Researcher: The target is ribosome-binding factor A, from the Terrabacteria group, and the binder is a nanobody.

Target: MSIKTKRIASLLMEEISDILQNEVNDSDIRFVTITDCKVDADLTLAQVYCTVLDESKKDKCLHDLNEAKGFIKTELAKRKLEIRRIPDLRFIYDESIEYASRIEKIISEINE

Starting nanobody: QVQLQESGGGLVQAGGSLRLSCTTSGLTSGIYQYSWFRQAPGEEREFVGAILRKTGITDYADSVKGRFTISRDNAKNTFYLQMNSLKTEDTAVYYCAANVRDRGGSGRVYLYWGQGTQVTVSS

Folding the sequences together gives this model.
């Protein structure tokens, strides 16, 4: 990704995270963590990677996120972001348990 | 750079109640979510519940729903687990955790953990 595309991806991560926490009523997606975002250069698609702390809710969360795409796009549009358009959203579960576990372990060892 | 410390663990009889506290310190402004986990001997760490720091909205694992309540006091950088109607299967080491978003760069999320407090529920 280019520098511009990386900036847009970071902006979308922040704004989508805020929307999930503050604007949605579905408790199953309110606690989703956005771990990464990849946006194409023409802003047609954003691949939004996500995970949950309660892994038993993985399938329901992914289903509910994809059902809420339209609502999330509408909320993004209300924020009047300085981008030429709001890309379509595809929510992808972050299967990298190793990534999250490795970061958690390193942080935990530092804090001891 | 967030430190977490649990307190309030101990021995309690089945049907009893216990309240755990978790105090956060350090660079706490980036915390957006608090959570509780537990781990019994020989088992994987299990999600107990979470609370959003800003709104106070909560979510719970099915096994504790209706018996456990999470709350927080943002002014004290502290959150709580109120455990009621305790069962022997609730015996575990309880860990508090905090999710922090790093706004200074990549937007990465970090999960910080406490050291754990033992809860033992006797029959």
């Amino acid at each position: 990704m280019s520098i511009k595309t990386k900036r847009i991806a970071s902006l979308l991560m922040e704004e989508i995270s805020d929307i999930l926490q503050n604007e949605v009523n579905d408790s199953d997606i309110r606690f989703v963590t956005i771990t990464d975002c990849k946006v194409d250069a023409d802003l047609t698609l954003a691949q939004v990677y996500c995970t949950v702390l309660d892994e038993s809710k993985k399938d329901k969360c992914l289903h509910d996120l994809n059902e809420a795409k339209g609502f999330i796009k509408t909320e993004l549009a209300k924020r009047k972001l300085e981008i030429r358009r709001i890309p379509d959203l595809r929510f992808i579960y972050d299967e990298s348990i190793e990534y999250a576990s490795r970061i958690e372990k390193i942080i935990s060892e530092i804090n001891e | 750079q967030v430190q977490l410390q649990e307190s309030g663990g101990g021995l309690v009889q089945a049907g009893g109640s216990l309240r755990l506290s978790c105090t956060t310190s350090g660079l706490t402004s980036g915390i957006y979510q608090y959570s509780w986990f537990r781990q019994a001997p020989g088992e994987e760490r299990e999600f107990v519940g979470a609370i959003l720091r800003k709104t106070g909205i909560t979510d719970y694992a099915d096994s504790v729903k209706g018996r456990f309540t999470i709350s927080r006091d943002n002014a004290k950088n502290t959150f709580y687990l109120q455990m009621n109607s305790l069962k022997t299967e609730d015996t575990a080491v309880y860990y508090c955790a905090a999710n922090v978003r790093d706004r200074g760069g990549s937007g990465r999320v970090y999960l910080y953990w406490g050291q754990g407090t033992q809860v033992t529920v006797s029959s």

Where is the site?

Modeller: It spans helices, a strand and a neighbouring loop. All structures and shifts in binding here come from computation, not measurement. Numbering is sequential along each chain, rather than by an antibody scheme.

Researcher: Binder T55, in CDR2, grazes target N22. Explain briefly how T55->S alters binding.

Modeller: It boosts predicted binding, so this mutant becomes the template, the best design so far and the basis for further changes. S55 makes no lasting contact, the pose shifts, and binder W113 leaves target E104. These contacts don't explain the gain.

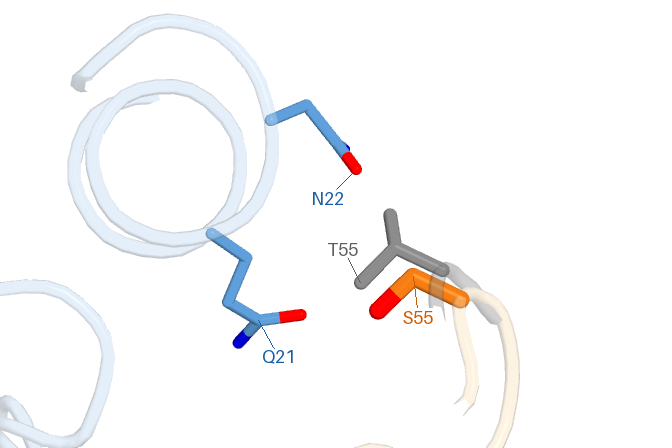
T55->S near target Q21 and N22, with the old side chain gray, the new one orange and target residues blue. Each close-up shows one of several predicted models, with close polar atoms joined by dashes; the description keeps to bonds found in a majority of the models.

Researcher: Binder L52, in CDR2, rests against target Q21, R30 and F31. Does L52->R weaken the interaction?

Modeller: Yes, the predicted interaction weakens greatly, and no reliable pose emerges. A long, charged side chain probably suits this patch less well than a compact, nonpolar one.

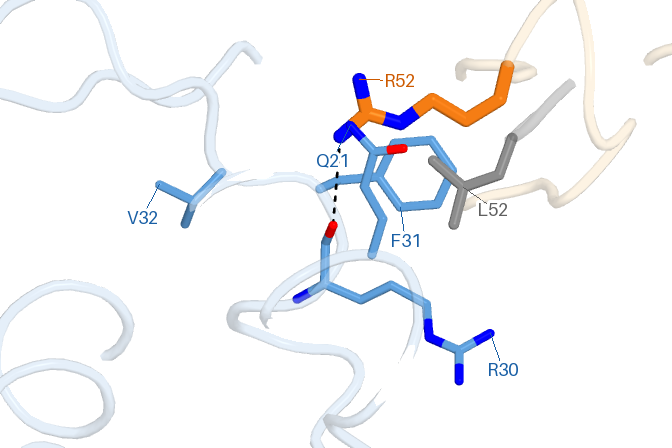
L52->R with target Q21, R30, F31 and V32.

Researcher: Binder G105, in CDR3, brushes target S10. Is the G105->Y mutant a stronger binder than the template?

Modeller: No, it is predicted to be weaker. The pose moves and binder Y32 gains a hydrogen bond to target T33, but Y105 finds no steady partner. The loop may miss glycine's flexibility.

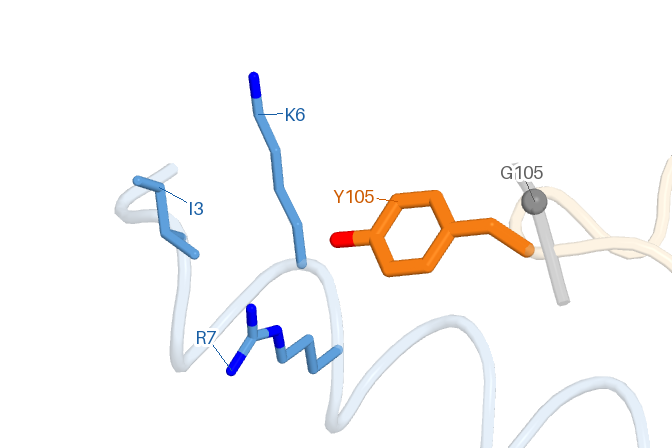
G105->Y with target I3, K6 and R7.

Researcher: Nearby, binder G107 lightly touches target S10 and M13. Does G107->N leave binding intact?

Modeller: Yes, predicted binding is essentially untouched, and the template keeps glycine. In a shifted pose, N107 hydrogen-bonds to target S10, and binder Y32 to target T33. These bonds may only repay the cost of displacing water.

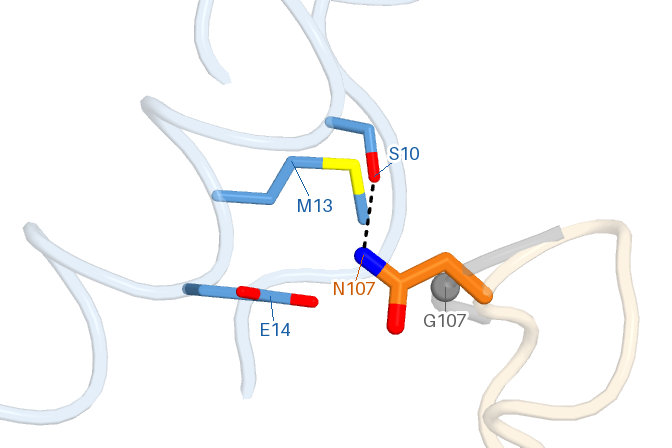
G107->N with target S10, M13 and E14.

Researcher: Binder D59, in CDR2, lies against target F31 and forms a salt bridge with target K57, close to the target's like-charged D54. Does the D59->I mutant gain or lose affinity?

Modeller: It loses predicted affinity. I59 contacts target S27 and F31, while the nanobody shifts and its L52 leaves target R30. Added nonpolar contact apparently cannot replace the salt bridge.

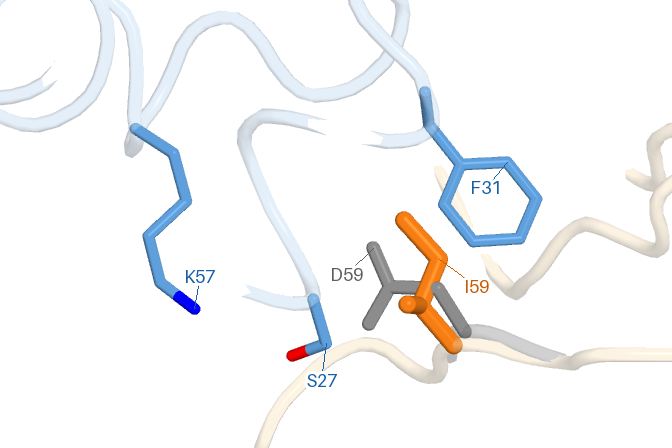
D59->I with target S27, F31 and K57.

Researcher: Binder Q33, in CDR1, leans on target F31. Does Q33->I tighten or loosen the modelled complex?

Modeller: It loosens the modelled complex. I33 touches both F31 and L53 on the target, but the pose moves and binder I57 loses F31. The branched side chain may disturb its neighbours' fit.

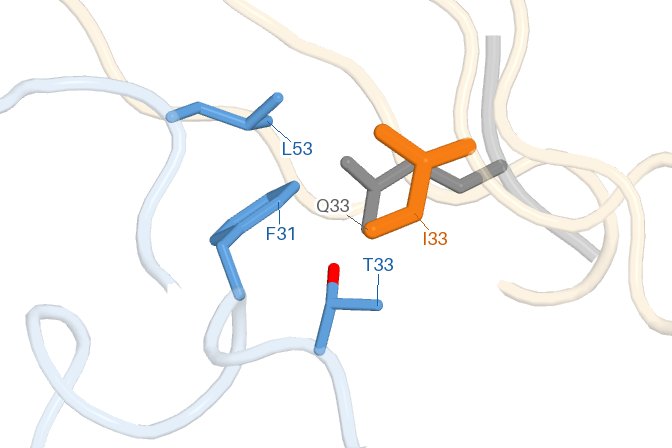
Q33->I with target F31, T33 and L53.

Researcher: Return to binder L52, against target Q21, R30 and F31. What does L52->G do to binding?

Modeller: It severely erodes predicted binding, leaving no trustworthy pose. Taken with arginine, this suggests that the patch needs leucine's nonpolar bulk.

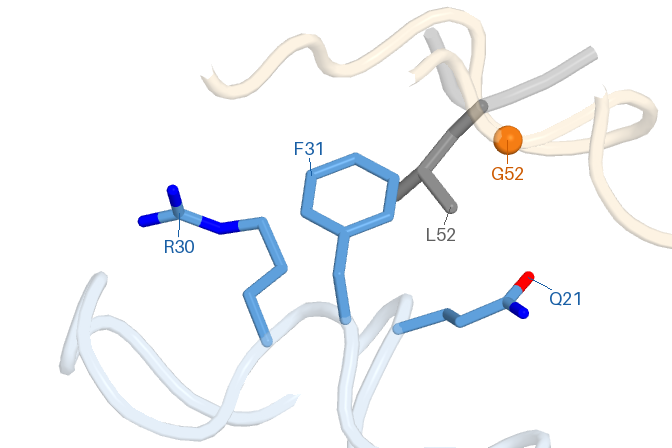
L52->G with target Q21, R30 and F31.

Researcher: Binder R101, in CDR3, hydrogen-bonds to target S17 and the backbone of target I34. Does R101->K weaken the interaction?

Modeller: Yes, it weakens the computed interaction. K101 only skims target M13, E14 and S17, although the shifted pose lets binder Y32 bond to target T33. Lysine keeps the charge, so arginine's reach and multiple hydrogen-bond donors probably matter.

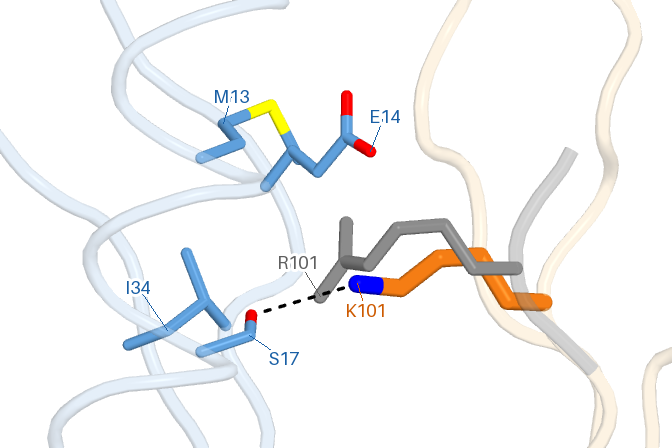
R101->K with target M13, E14, S17 and I34.

Researcher: Binder V109, in CDR3, sits against target T33 and Y99. Is the V109->I mutant stronger than the template?

Modeller: No, it is predicted to be far weaker. I109 keeps T33 but loses Y99, and binder R101 loses its bond to the backbone of target I34. One extra carbon seems enough to push the loop out of position.

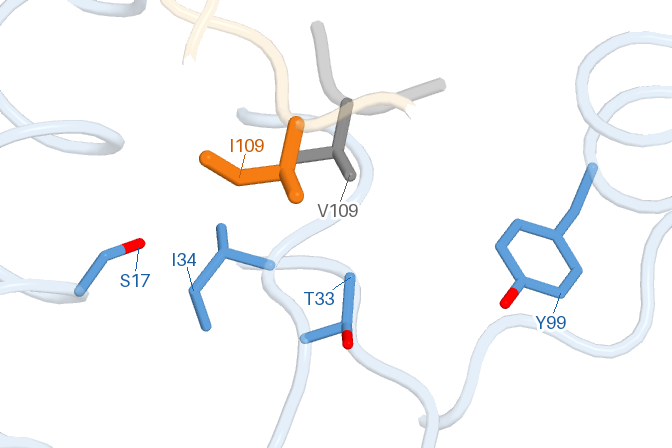
V109->I with target S17, T33, I34 and Y99.

Researcher: Binder D59 touches target F31 and pairs with target K57. Does D59->W leave binding intact?

Modeller: No, it badly impairs predicted binding, and the nanobody cannot be placed with confidence. Tryptophan removes the charge and may be too large for the space.

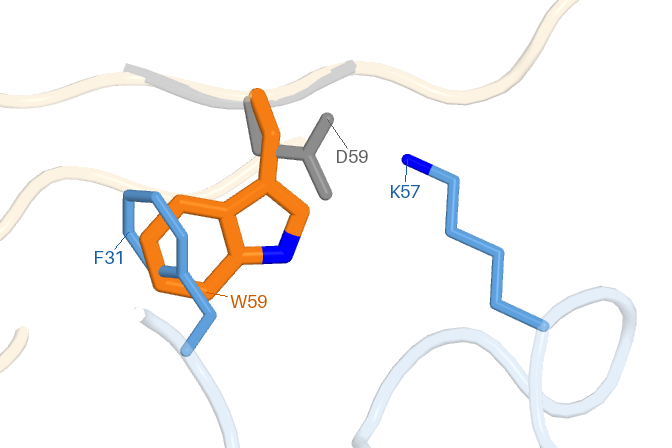
D59->W laid onto the earlier design's pose, with target F31 and K57.

Researcher: Binder N99, in CDR3, hydrogen-bonds to target T33. Tell me whether N99->K gains or loses affinity.

Modeller: Predicted affinity drops sharply. K99 still bonds to T33 and also reaches target L53, so the contacts alone don't explain it. Placing a charge beside a nonpolar residue may be costly.

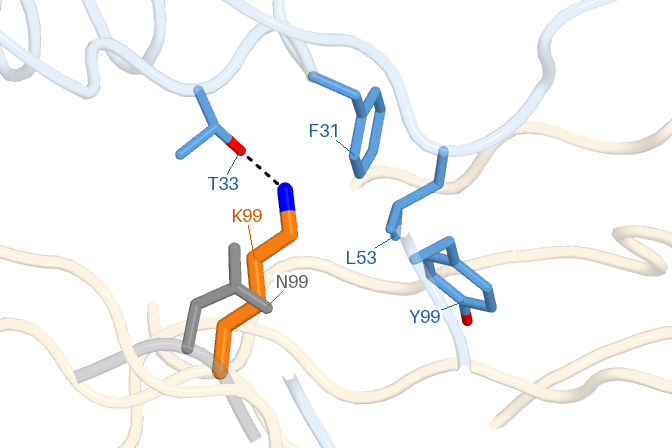
N99->K with target F31, T33, L53 and Y99.

Researcher: Does D59->A, at the binder's contact with target F31 and K57, tighten or loosen the complex?

Modeller: The modelled complex loosens. A59 keeps F31 but has no salt bridge. As the pose shifts, binder Y32 bonds to target T33, while binder L52 loses target Q21 and R30. All three replacements remove the negative charge, which is probably their shared problem.

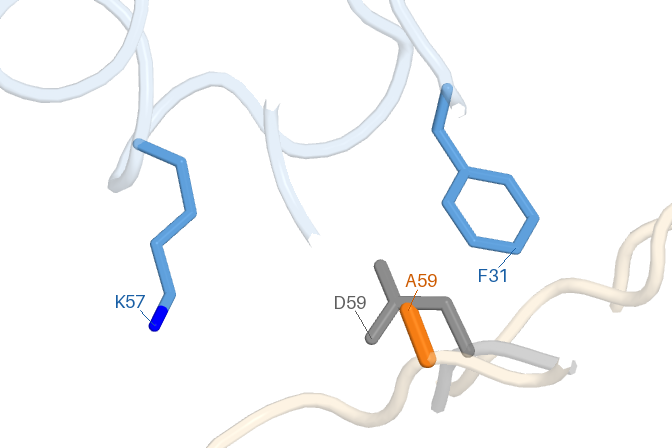
D59->A with target F31 and K57.

Researcher: Binder Q33 rests on target F31. Explain briefly how Q33->D alters binding.

Modeller: It greatly boosts predicted binding and joins T55->S in the template. D33 itself only grazes target T33 and L53, but the nanobody resettles. Binder S35 now meets target L53, and binder R101 trades its bonds to target S17 and I34 for a bond to S10 and packing against M13. The gain probably comes from this rearrangement.

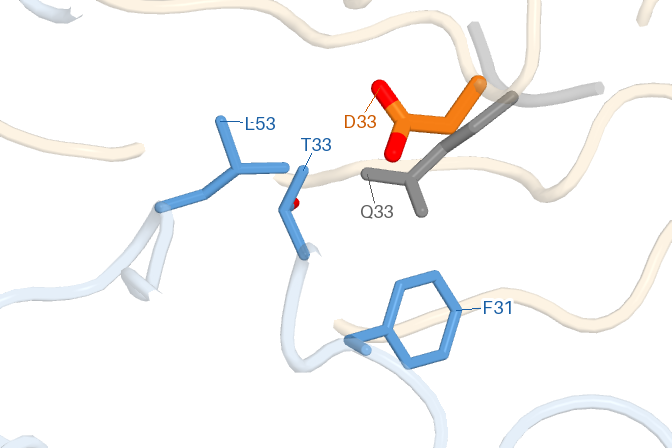
Q33->D with target F31, T33 and L53.

Researcher: In this template, binder R108 in CDR3 lies against target D36, forming a salt bridge. Does R108->F weaken the interaction?

Modeller: Yes, by a wide margin in the prediction. F108 contacts target R102 instead. Binder R101 also loses its salt bridge to target E14, and binder V109 its backbone bond to target T35. The pairing with D36 seems to anchor much of the loop.

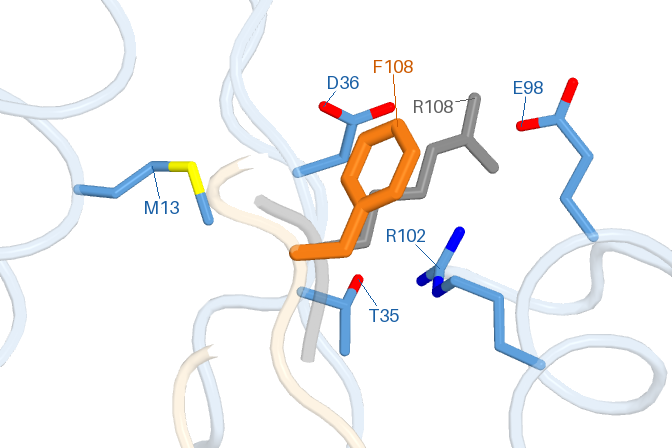
R108->F with target M13, T35, D36, E98 and R102.

Researcher: Binder N99 now both touches and hydrogen-bonds to target T33. Is the N99->W mutant stronger than the template?

Modeller: No, it is expected to be much weaker. W99 spreads across target T33, T51, L53 and I97, but lacks the hydrogen bond. The pose moves, separating binder S35 from target L53 and binder R101 from target M13. The ring probably crowds the interface.

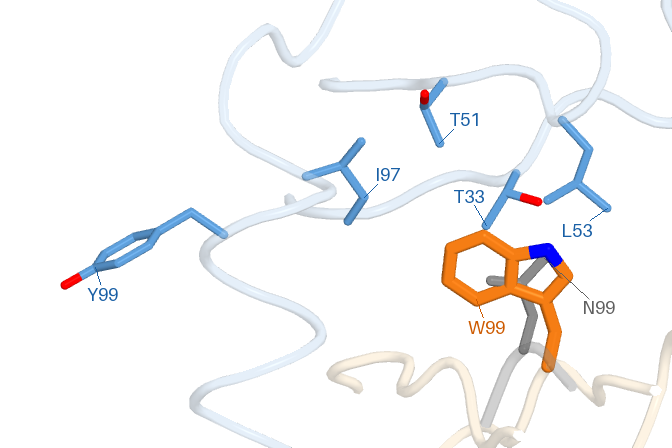
N99->W with target T33, T51, L53, I97 and Y99.

Researcher: Does N99->G, at that same contact with target T33, leave binding intact?

Modeller: No, predicted binding suffers heavily, with no dependable pose. Alongside lysine and tryptophan, this suggests that the position needs a compact, neutral, hydrogen-bonding side chain.

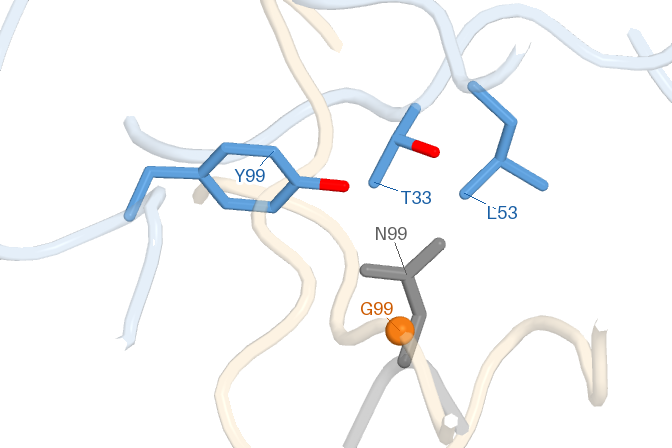
N99->G laid onto the earlier design's pose, with target T33, L53 and Y99.

Researcher: Which design is best overall?

Modeller: The one carrying T55->S + Q33->D. It is predicted to bind far better than the start, and its interface is modelled with confidence.

Final nanobody: QVQLQESGGGLVQAGGSLRLSCTTSGLTSGIYDYSWFRQAPGEEREFVGAILRKSGITDYADSVKGRFTISRDNAKNTFYLQMNSLKTEDTAVYYCAANVRDRGGSGRVYLYWGQGTQVTVSS

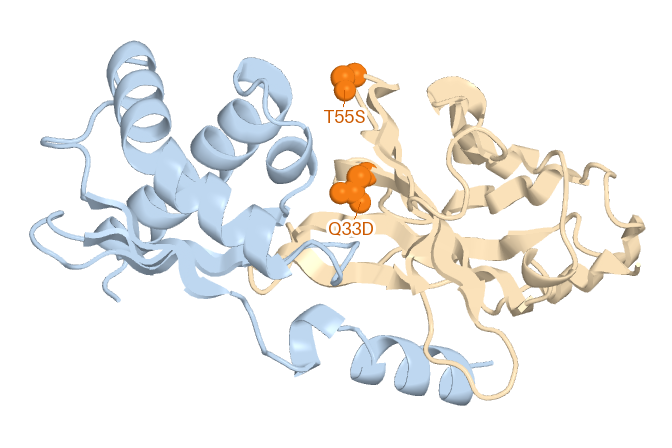
The whole final complex, with the target pale blue, the binder pale orange and the side chains of T55->S + Q33->D as orange spheres.

Researcher: What does this target want from a binder?

Modeller: The predictions favor nonpolar cover for two target residues: F31, met by binder A50, L52 and I57, and L53, met by binder F37, F47 and L111, with S35 alongside. Of these binder positions, only 52 is probed directly, and it prefers leucine to arginine or glycine.

Around that core, they favor matched charges: binder D59 with target K57, binder R101 with target E14, and binder R108 with target D36. Along the target's strand, they favor a close fit, with binder N99 bonding to T33 and binder V109 pairing backbone to backbone with T35. Aspartate at binder position 33 and serine at 55 appear to help indirectly, through the pose.

The predictions argue against removing those charges, enlarging binder positions 99, 105 or 109, or stripping the side chain from 52 or 99. A side chain that touches more of the target can still lower predicted affinity, particularly when its neighbours lose their own contacts.